The target is a pentapeptide repeat-containing protein from Gammaproteobacteria.

Target sequence: SDLAGGDFRGLDLRLLDAARVDFSDAYFRGADLRGVDLREARLEGASLAHAQISGTYFPLRLAPDEIRMSVNFGTRLRYLPEP

Starting nanobody, numbered sequentially along the chain: QVQLVESGGGLVQAGGSLRLSCAASGRPISNLDIGWFRQAPGKEREIVGAIDGLTGKAYYADSVRGRVTISRDYAQNTVYLQMNSLKPEDTAVYYCAAQEASSFNYYSGPNEIEYWGQGTQVTVSS

Folding the sequences together gives this model.
Amino acid sequence: SDLAGGDFRGLDLRLLDAARVDFSDAYFRGADLRGVDLREARLEGASLAHAQISGTYFPLRLAPDEIRMSVNFGTRLRYLPEP
Amino acid sequence: QVQLVESGGGLVQAGGSLRLSCAASGRPISNLDIGWFRQAPGKEREIVGAIDGLTGKAYYADSVRGRVTISRDYAQNTVYLQMNSLKPEDTAVYYCAAQEASSFNYYSGPNEIEYWGQGTQVTVSS
């Protein structure tokens, strides 16, 4: 699915099937993503401000510091360069 | 306890520049992730930019990209927001905020920013 730029702020997304969904530039402020598998989703440019991410699986190209800064400050996620 | 004090705000003409300061006490700024936020009247508070305390990697909002720079002065334990090419839409109260870099936990509930400054007003006249 193509949900780029989408507004998911405050939503309960725990039942989300995120396989191959494009969330580029999406807003997840305050969203509940606990346990969601995002490894096959696209998240470049998305913002995670105050999202609940306990048990959430993130794509390997997102470094932990990118996730931390986005959850704490709402910065946009930036992927590591492809090999 | 971390205390944050902003300064450097004021009235400036469009096209001008300002440097905001965020003086921290209680912890070295090398241990703090620090962000700059702004809030215009009637609007939600928004991120302007942030700096990762451990790596020094900086992040900037799209609305200000290319016009702002975050820098640090370790001797004064102060983080700066240099703003250039100011526009009337940059008018807002600017806040610095800090989170101890070591306090982030994937398994806790929502992470809230721990420390906030009082804010400094920036007004850009047309």

Every structure and binding outcome here is a computed prediction, and none has been measured.

## Variant 1

What does A50R+D52T do to the starting design, the first parent sequence?

Result: A large predicted loss. In the binder's CDR2, A50 rests against target F73, while D52 forms a salt bridge with target R68 and lies near target D65 and M69. The variant has no reliable placement, but arginine may crowd F73, and threonine cannot make the salt bridge.

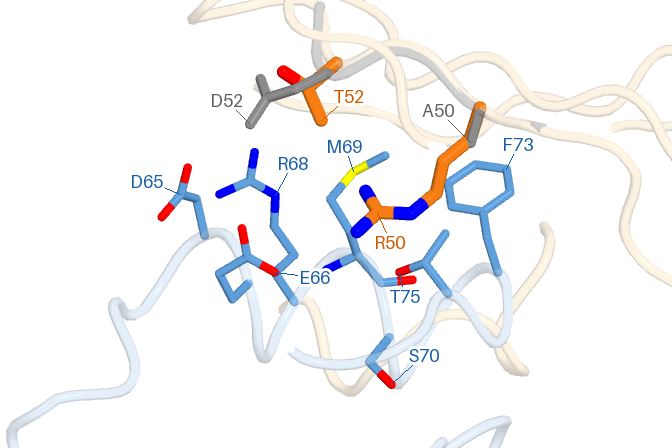
A50R+D52T, overlaid on the parent's pose near target D65, R68, M69 and F73, with old side chains gray, new ones orange and target residues blue. Throughout, dashed lines are the polar contacts of just the one model drawn; the text counts only contacts that most of the models share.

## Variant 2

How does D33Y+Y59R+I113S fare?

Result: It is far less likely to bind, by the model, and no dependable pose emerges. The mutations remove the CDR1 salt bridge from D33 to target R68, the CDR2 ring of Y59 lying across target E66, M69, T75 and R78, and the CDR3 contact of I113 with target F73. Any of these could matter.

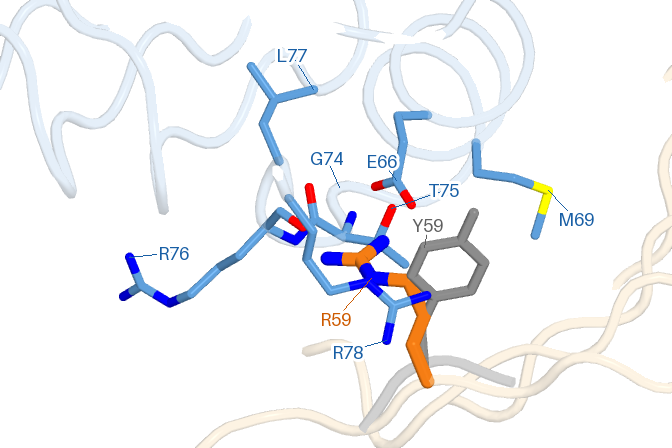
Y59R, overlaid on the parent's pose beside target E66, M69, T75 and R78.

## Variant 3

What follows from D33F+Y107R?

Result: The pair is predicted to weaken binding greatly, leaving the pose uncertain. Binder Y107 only grazes target S54, so the likelier cause is D33F: a bulky, uncharged ring cannot pair with target R68 as aspartate does.

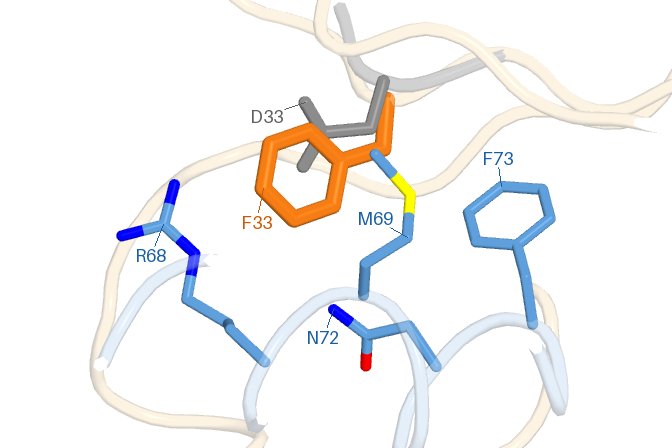
D33F beside target R68, M69, N72 and F73.

## Variant 4

What is the effect of A50L+F104Y+Y106R?

Result: It is computed to be highly unfavorable, and the binder cannot be placed with confidence. In the parent's CDR3, F104 leans on target R68 and V71, and Y106 covers target I53 and I67. Arginine may suit those isoleucines poorly, and leucine may be too large beside target F73.

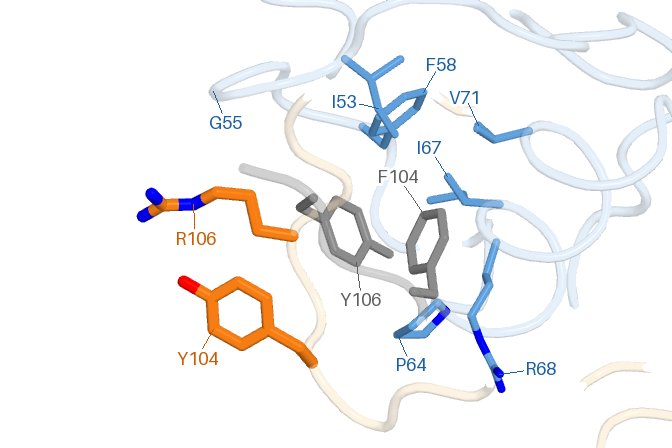
Y106R and F104Y near target I53, I67, R68 and V71.

## Variant 5

How does the binder respond to Y106F+Y107F?

Result: The change is predicted to be strongly deleterious, with no trustworthy pose. Each tyrosine loses only its hydroxyl. Neither has a hydrogen bond to the target in the parent, so the contacts do not explain the result.

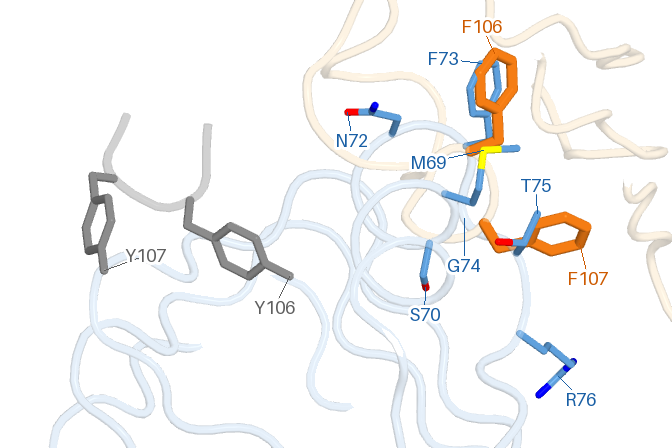
Y106F+Y107F, overlaid on the parent's pose, with target M69, N72, F73 and T75.

## Variant 6

What happens with D52L+Q99H+S103Y?

Result: A predicted gain, and this variant becomes the parent sequence. Binder L52 gives up the salt bridge to target R68 but rests against target D65 and M69, plausibly relieving repulsion between the two aspartates. In CDR3, H99 keeps the contact with target F73 and adds a hydrogen bond to the backbone of target N72. Binder Y103 finds no lasting partner.

The pose also shifts. Binder D33 gains a hydrogen bond to target N72, and binder A50 and K57 meet target M69, while K57 loses its salt bridge to target D65. No single mutation can take the credit.

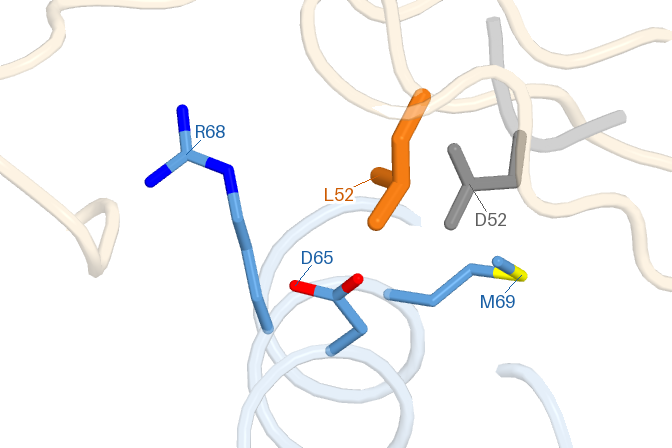
D52L beside target D65, R68 and M69.

## Variant 7

What does Y59E+E114L do?

Result: It is predicted to weaken binding sharply, and no reliable pose is found. Binder Y59 now spans target M69, T75, R76 and R78, hydrogen bonding to the R76 backbone. Glutamate might attract those arginines, but it lacks the ring's broad surface. Leucine also cannot keep the hydrogen bond from binder E114 to target H50.

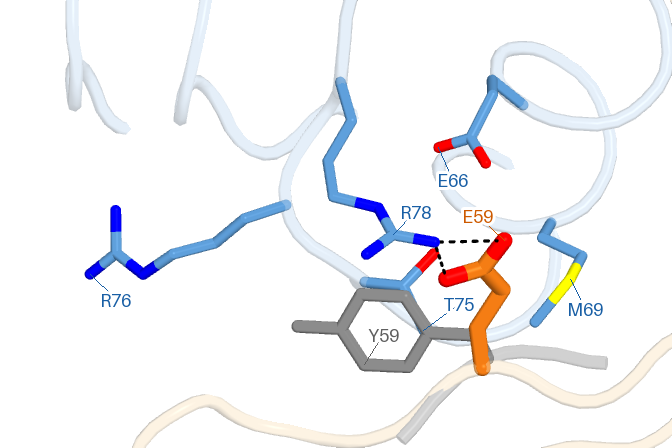
Y59E among target E66, M69, T75, R76 and R78.

## Variant 8

How does Y107T+E112S compare with the parent?

Result: The pair is predicted to be beneficial, and both CDR3 mutations are carried forward. Binder Y107 lies against target I53 and I67 in the parent, whereas T107 just brushes target S54. Binder E112 has no steady partner, and S112 only grazes target N72. These contacts do not explain the gain, though smaller side chains may let the loop settle differently.

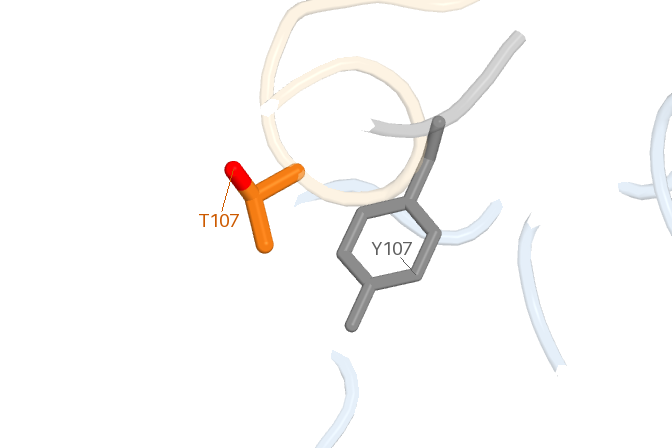
Y107T, with the old binder overlaid on the new pose and no target residue near enough to draw.

## Variant 9

What comes of L52H+N105D+E114K?

Result: A large predicted loss. Binder H52 keeps leucine's contacts with target D65, R68 and M69 and even hydrogen bonds to R68. However, K114 loses the hydrogen bond to target H50, D105 loses a faint contact with target R68, and binder A50 and K57 leave target M69. An added hydrogen bond does not guarantee a better design.

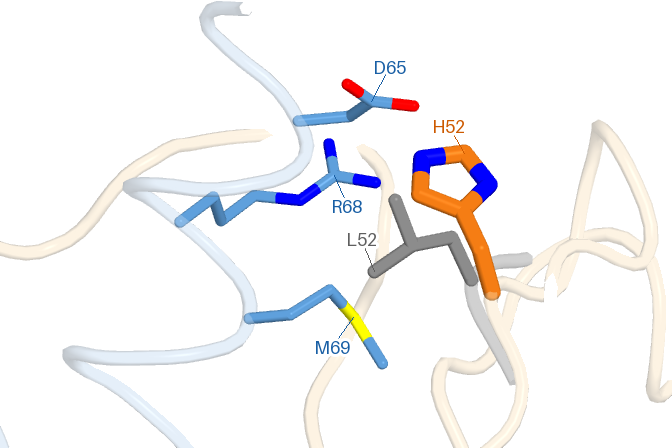
L52H beside target D65, R68 and M69.

## Variant 10

What is the outcome of D33E+Y103R?

Result: It is computed to be very unfavorable. Binder E33 makes the same contacts as aspartate with target R68, N72 and F73, and position 103 loses only a glancing touch on target R68. The contacts leave this unexplained. The longer acid may fit less comfortably, or the new arginine may be repelled by R68.

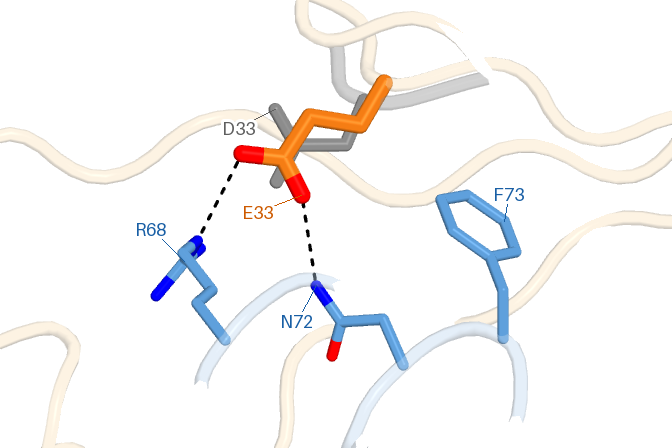
D33E beside target R68, N72 and F73.

## Variant 11

How does D33N+S112K fare?

Result: The variant is much less likely to bind, by the model, and its placement is uncertain. Asparagine keeps aspartate's size but lacks the charge for the salt bridge to target R68. Lysine adds length and positive charge where binder S112 skims target N72, so either mutation could be responsible.

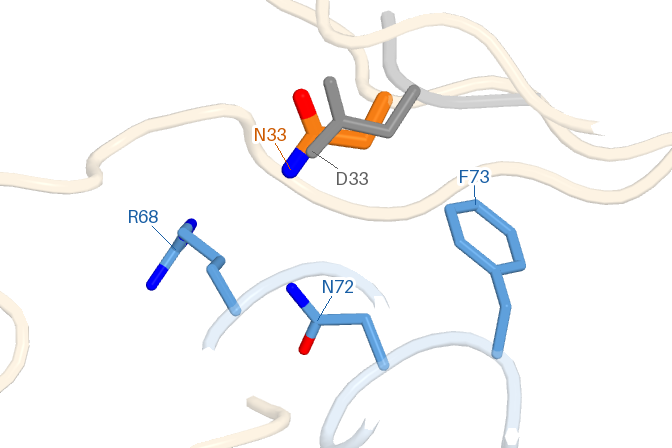
D33N beside target R68, N72 and F73.

## Variant 12

What does L52M+Y106H+N111Q change?

Result: It is predicted to strengthen binding and becomes the parent sequence. Binder M52 stays against target R68 and M69. H106 keeps tyrosine's contact with target I53, trades target P64 and I67 for R68 and V71, and hydrogen bonds to target N72. Where N111 has no steady partner, the longer Q111 reaches target H50 and V71 and hydrogen bonds to the backbone of target A51.

Binder T55 also gains a hydrogen bond to target D65, as does the backbone of binder E100 to target R68. The broader CDR3 footprint probably helps, though the mutations are not tested separately.

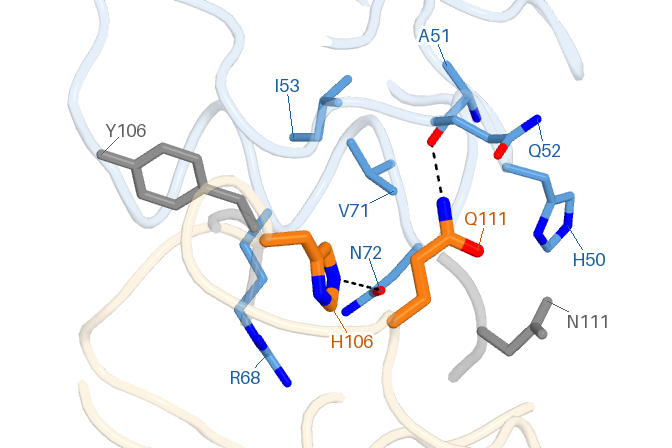
Y106H and N111Q near target H50, A51, I53, R68, V71 and N72.

## Variant 13

What follows from A50N+A97Y+S112Q?

Result: The set is predicted to be severely deleterious, with no dependable pose. Binder A50 sits against target M69 and F73, A97 grazes F73, and S112 now hydrogen bonds to target R68. Each mutation enlarges a small side chain, so crowding is a plausible cause.

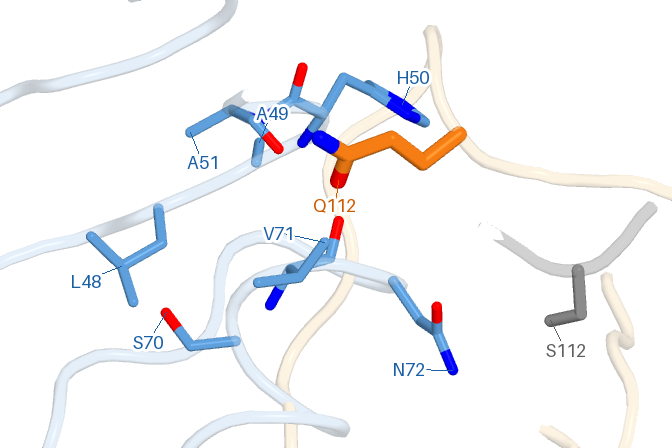
S112Q, overlaid on the parent's pose near target H50, A51, V71 and N72.

## Variant 14

What is the effect of I34V+H106A+E114L?

Result: A large predicted loss. Binder A106 gives up histidine's contacts with target I53, R68 and V71 and its hydrogen bond to target N72, and nearby binder S102 and N105 lose contacts too. V34 still grazes target F73, and L114 loses only faint contacts, making H106A the likeliest cause.

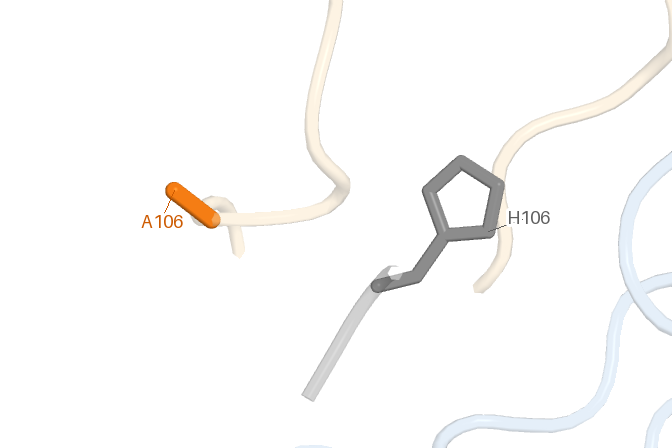
H106A, with the old binder overlaid on the new pose and no target residue near enough to draw.

## Variant 15

How does the binder respond to I34T+Y59R?

Result: The pair is computed to be strongly unfavorable. Binder R59 gains a salt bridge with target E66, but it loses tyrosine's hold on target R76 and brings positive charge close to target R78. The backbone hydrogen bond from binder A58 to that R78 also disappears. Since T34 grazes target F73 just as isoleucine does, Y59R probably matters more.

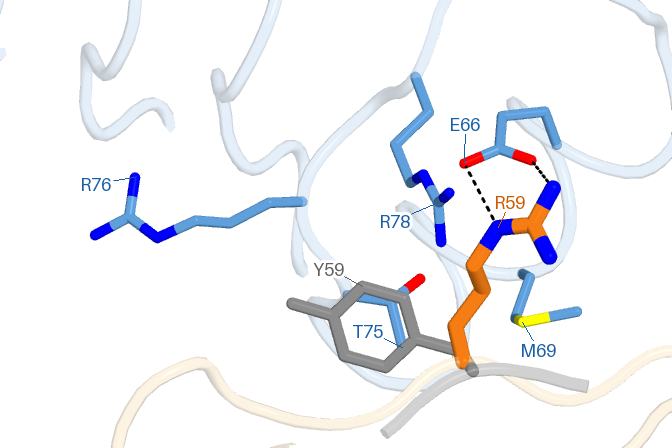
Y59R among target E66, M69, T75, R76 and R78.

## Variant 16

What happens with M52D+H99R+T107Y?

Result: It is predicted to weaken binding greatly. Binder D52 regains the salt bridge with target R68, along with the like-charge approach to target D65. R99 hydrogen bonds to target H50 instead of N72 and leaves target F73, as does binder A50. In the parent, T107 lies against target I53 and F58 and pairs backbone to backbone with target G55, whereas Y107 merely skims target I53 and S54. All three mutations may contribute.

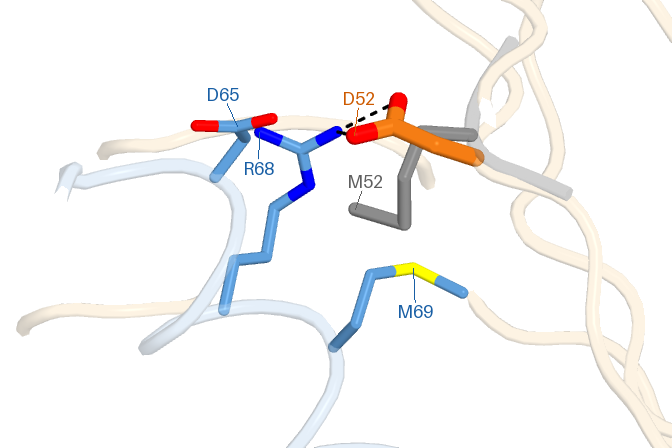
M52D beside target D65, R68 and M69.

## What the predictions favor

The best design is variant 12, which is far more likely to bind than the start, by the model, and has a confidently predicted interface. It carries D52M+Q99H+S103Y+Y106H+Y107T+N111Q+E112S.

Final sequence: QVQLVESGGGLVQAGGSLRLSCAASGRPISNLDIGWFRQAPGKEREIVGAIMGLTGKAYYADSVRGRVTISRDYAQNTVYLQMNSLKPEDTAVYYCAAHEASYFNHTSGPQSIEYWGQGTQVTVSS

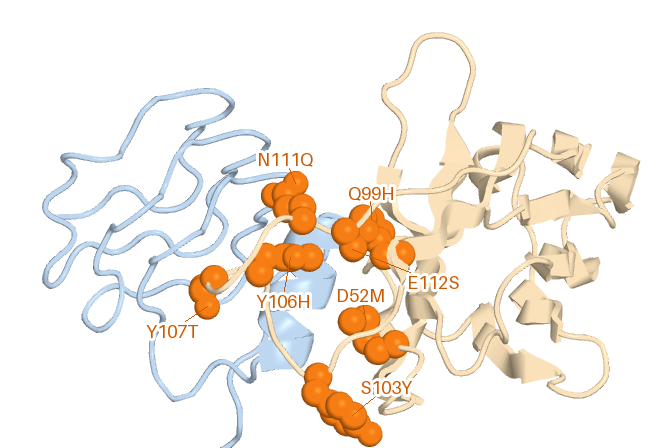
The final complex, with the target pale blue, the binder pale orange and side chains that differ from the start as orange spheres.

The modelled interface centers on the target helix bearing R68, M69, N72 and F73. Against it, the predictions favor aspartate at binder position 33 to pair with R68, a small alanine at 50, and leucine or methionine at 52, uncharged beside the target's acidic D65. Histidines at binder 99 and 106 combine a compact ring with hydrogen bonds to target N72.

On one flank, binder Y59 spreads over target M69, T75, R76 and R78. On the other, binder T107 fits against the target loop from I53 to F58, and binder Q111 reaches target H50 and A51. A small serine at binder 112 hydrogen bonds to target R68.

The predictions argue against replacing binder D33, enlarging A50 or S112, charging position 59, trimming H106 to alanine, or restoring aspartate at 52 and tyrosine at 107. Every variant that replaces binder E114 also fares worse. Because each variant combines mutations, these preferences remain inferences.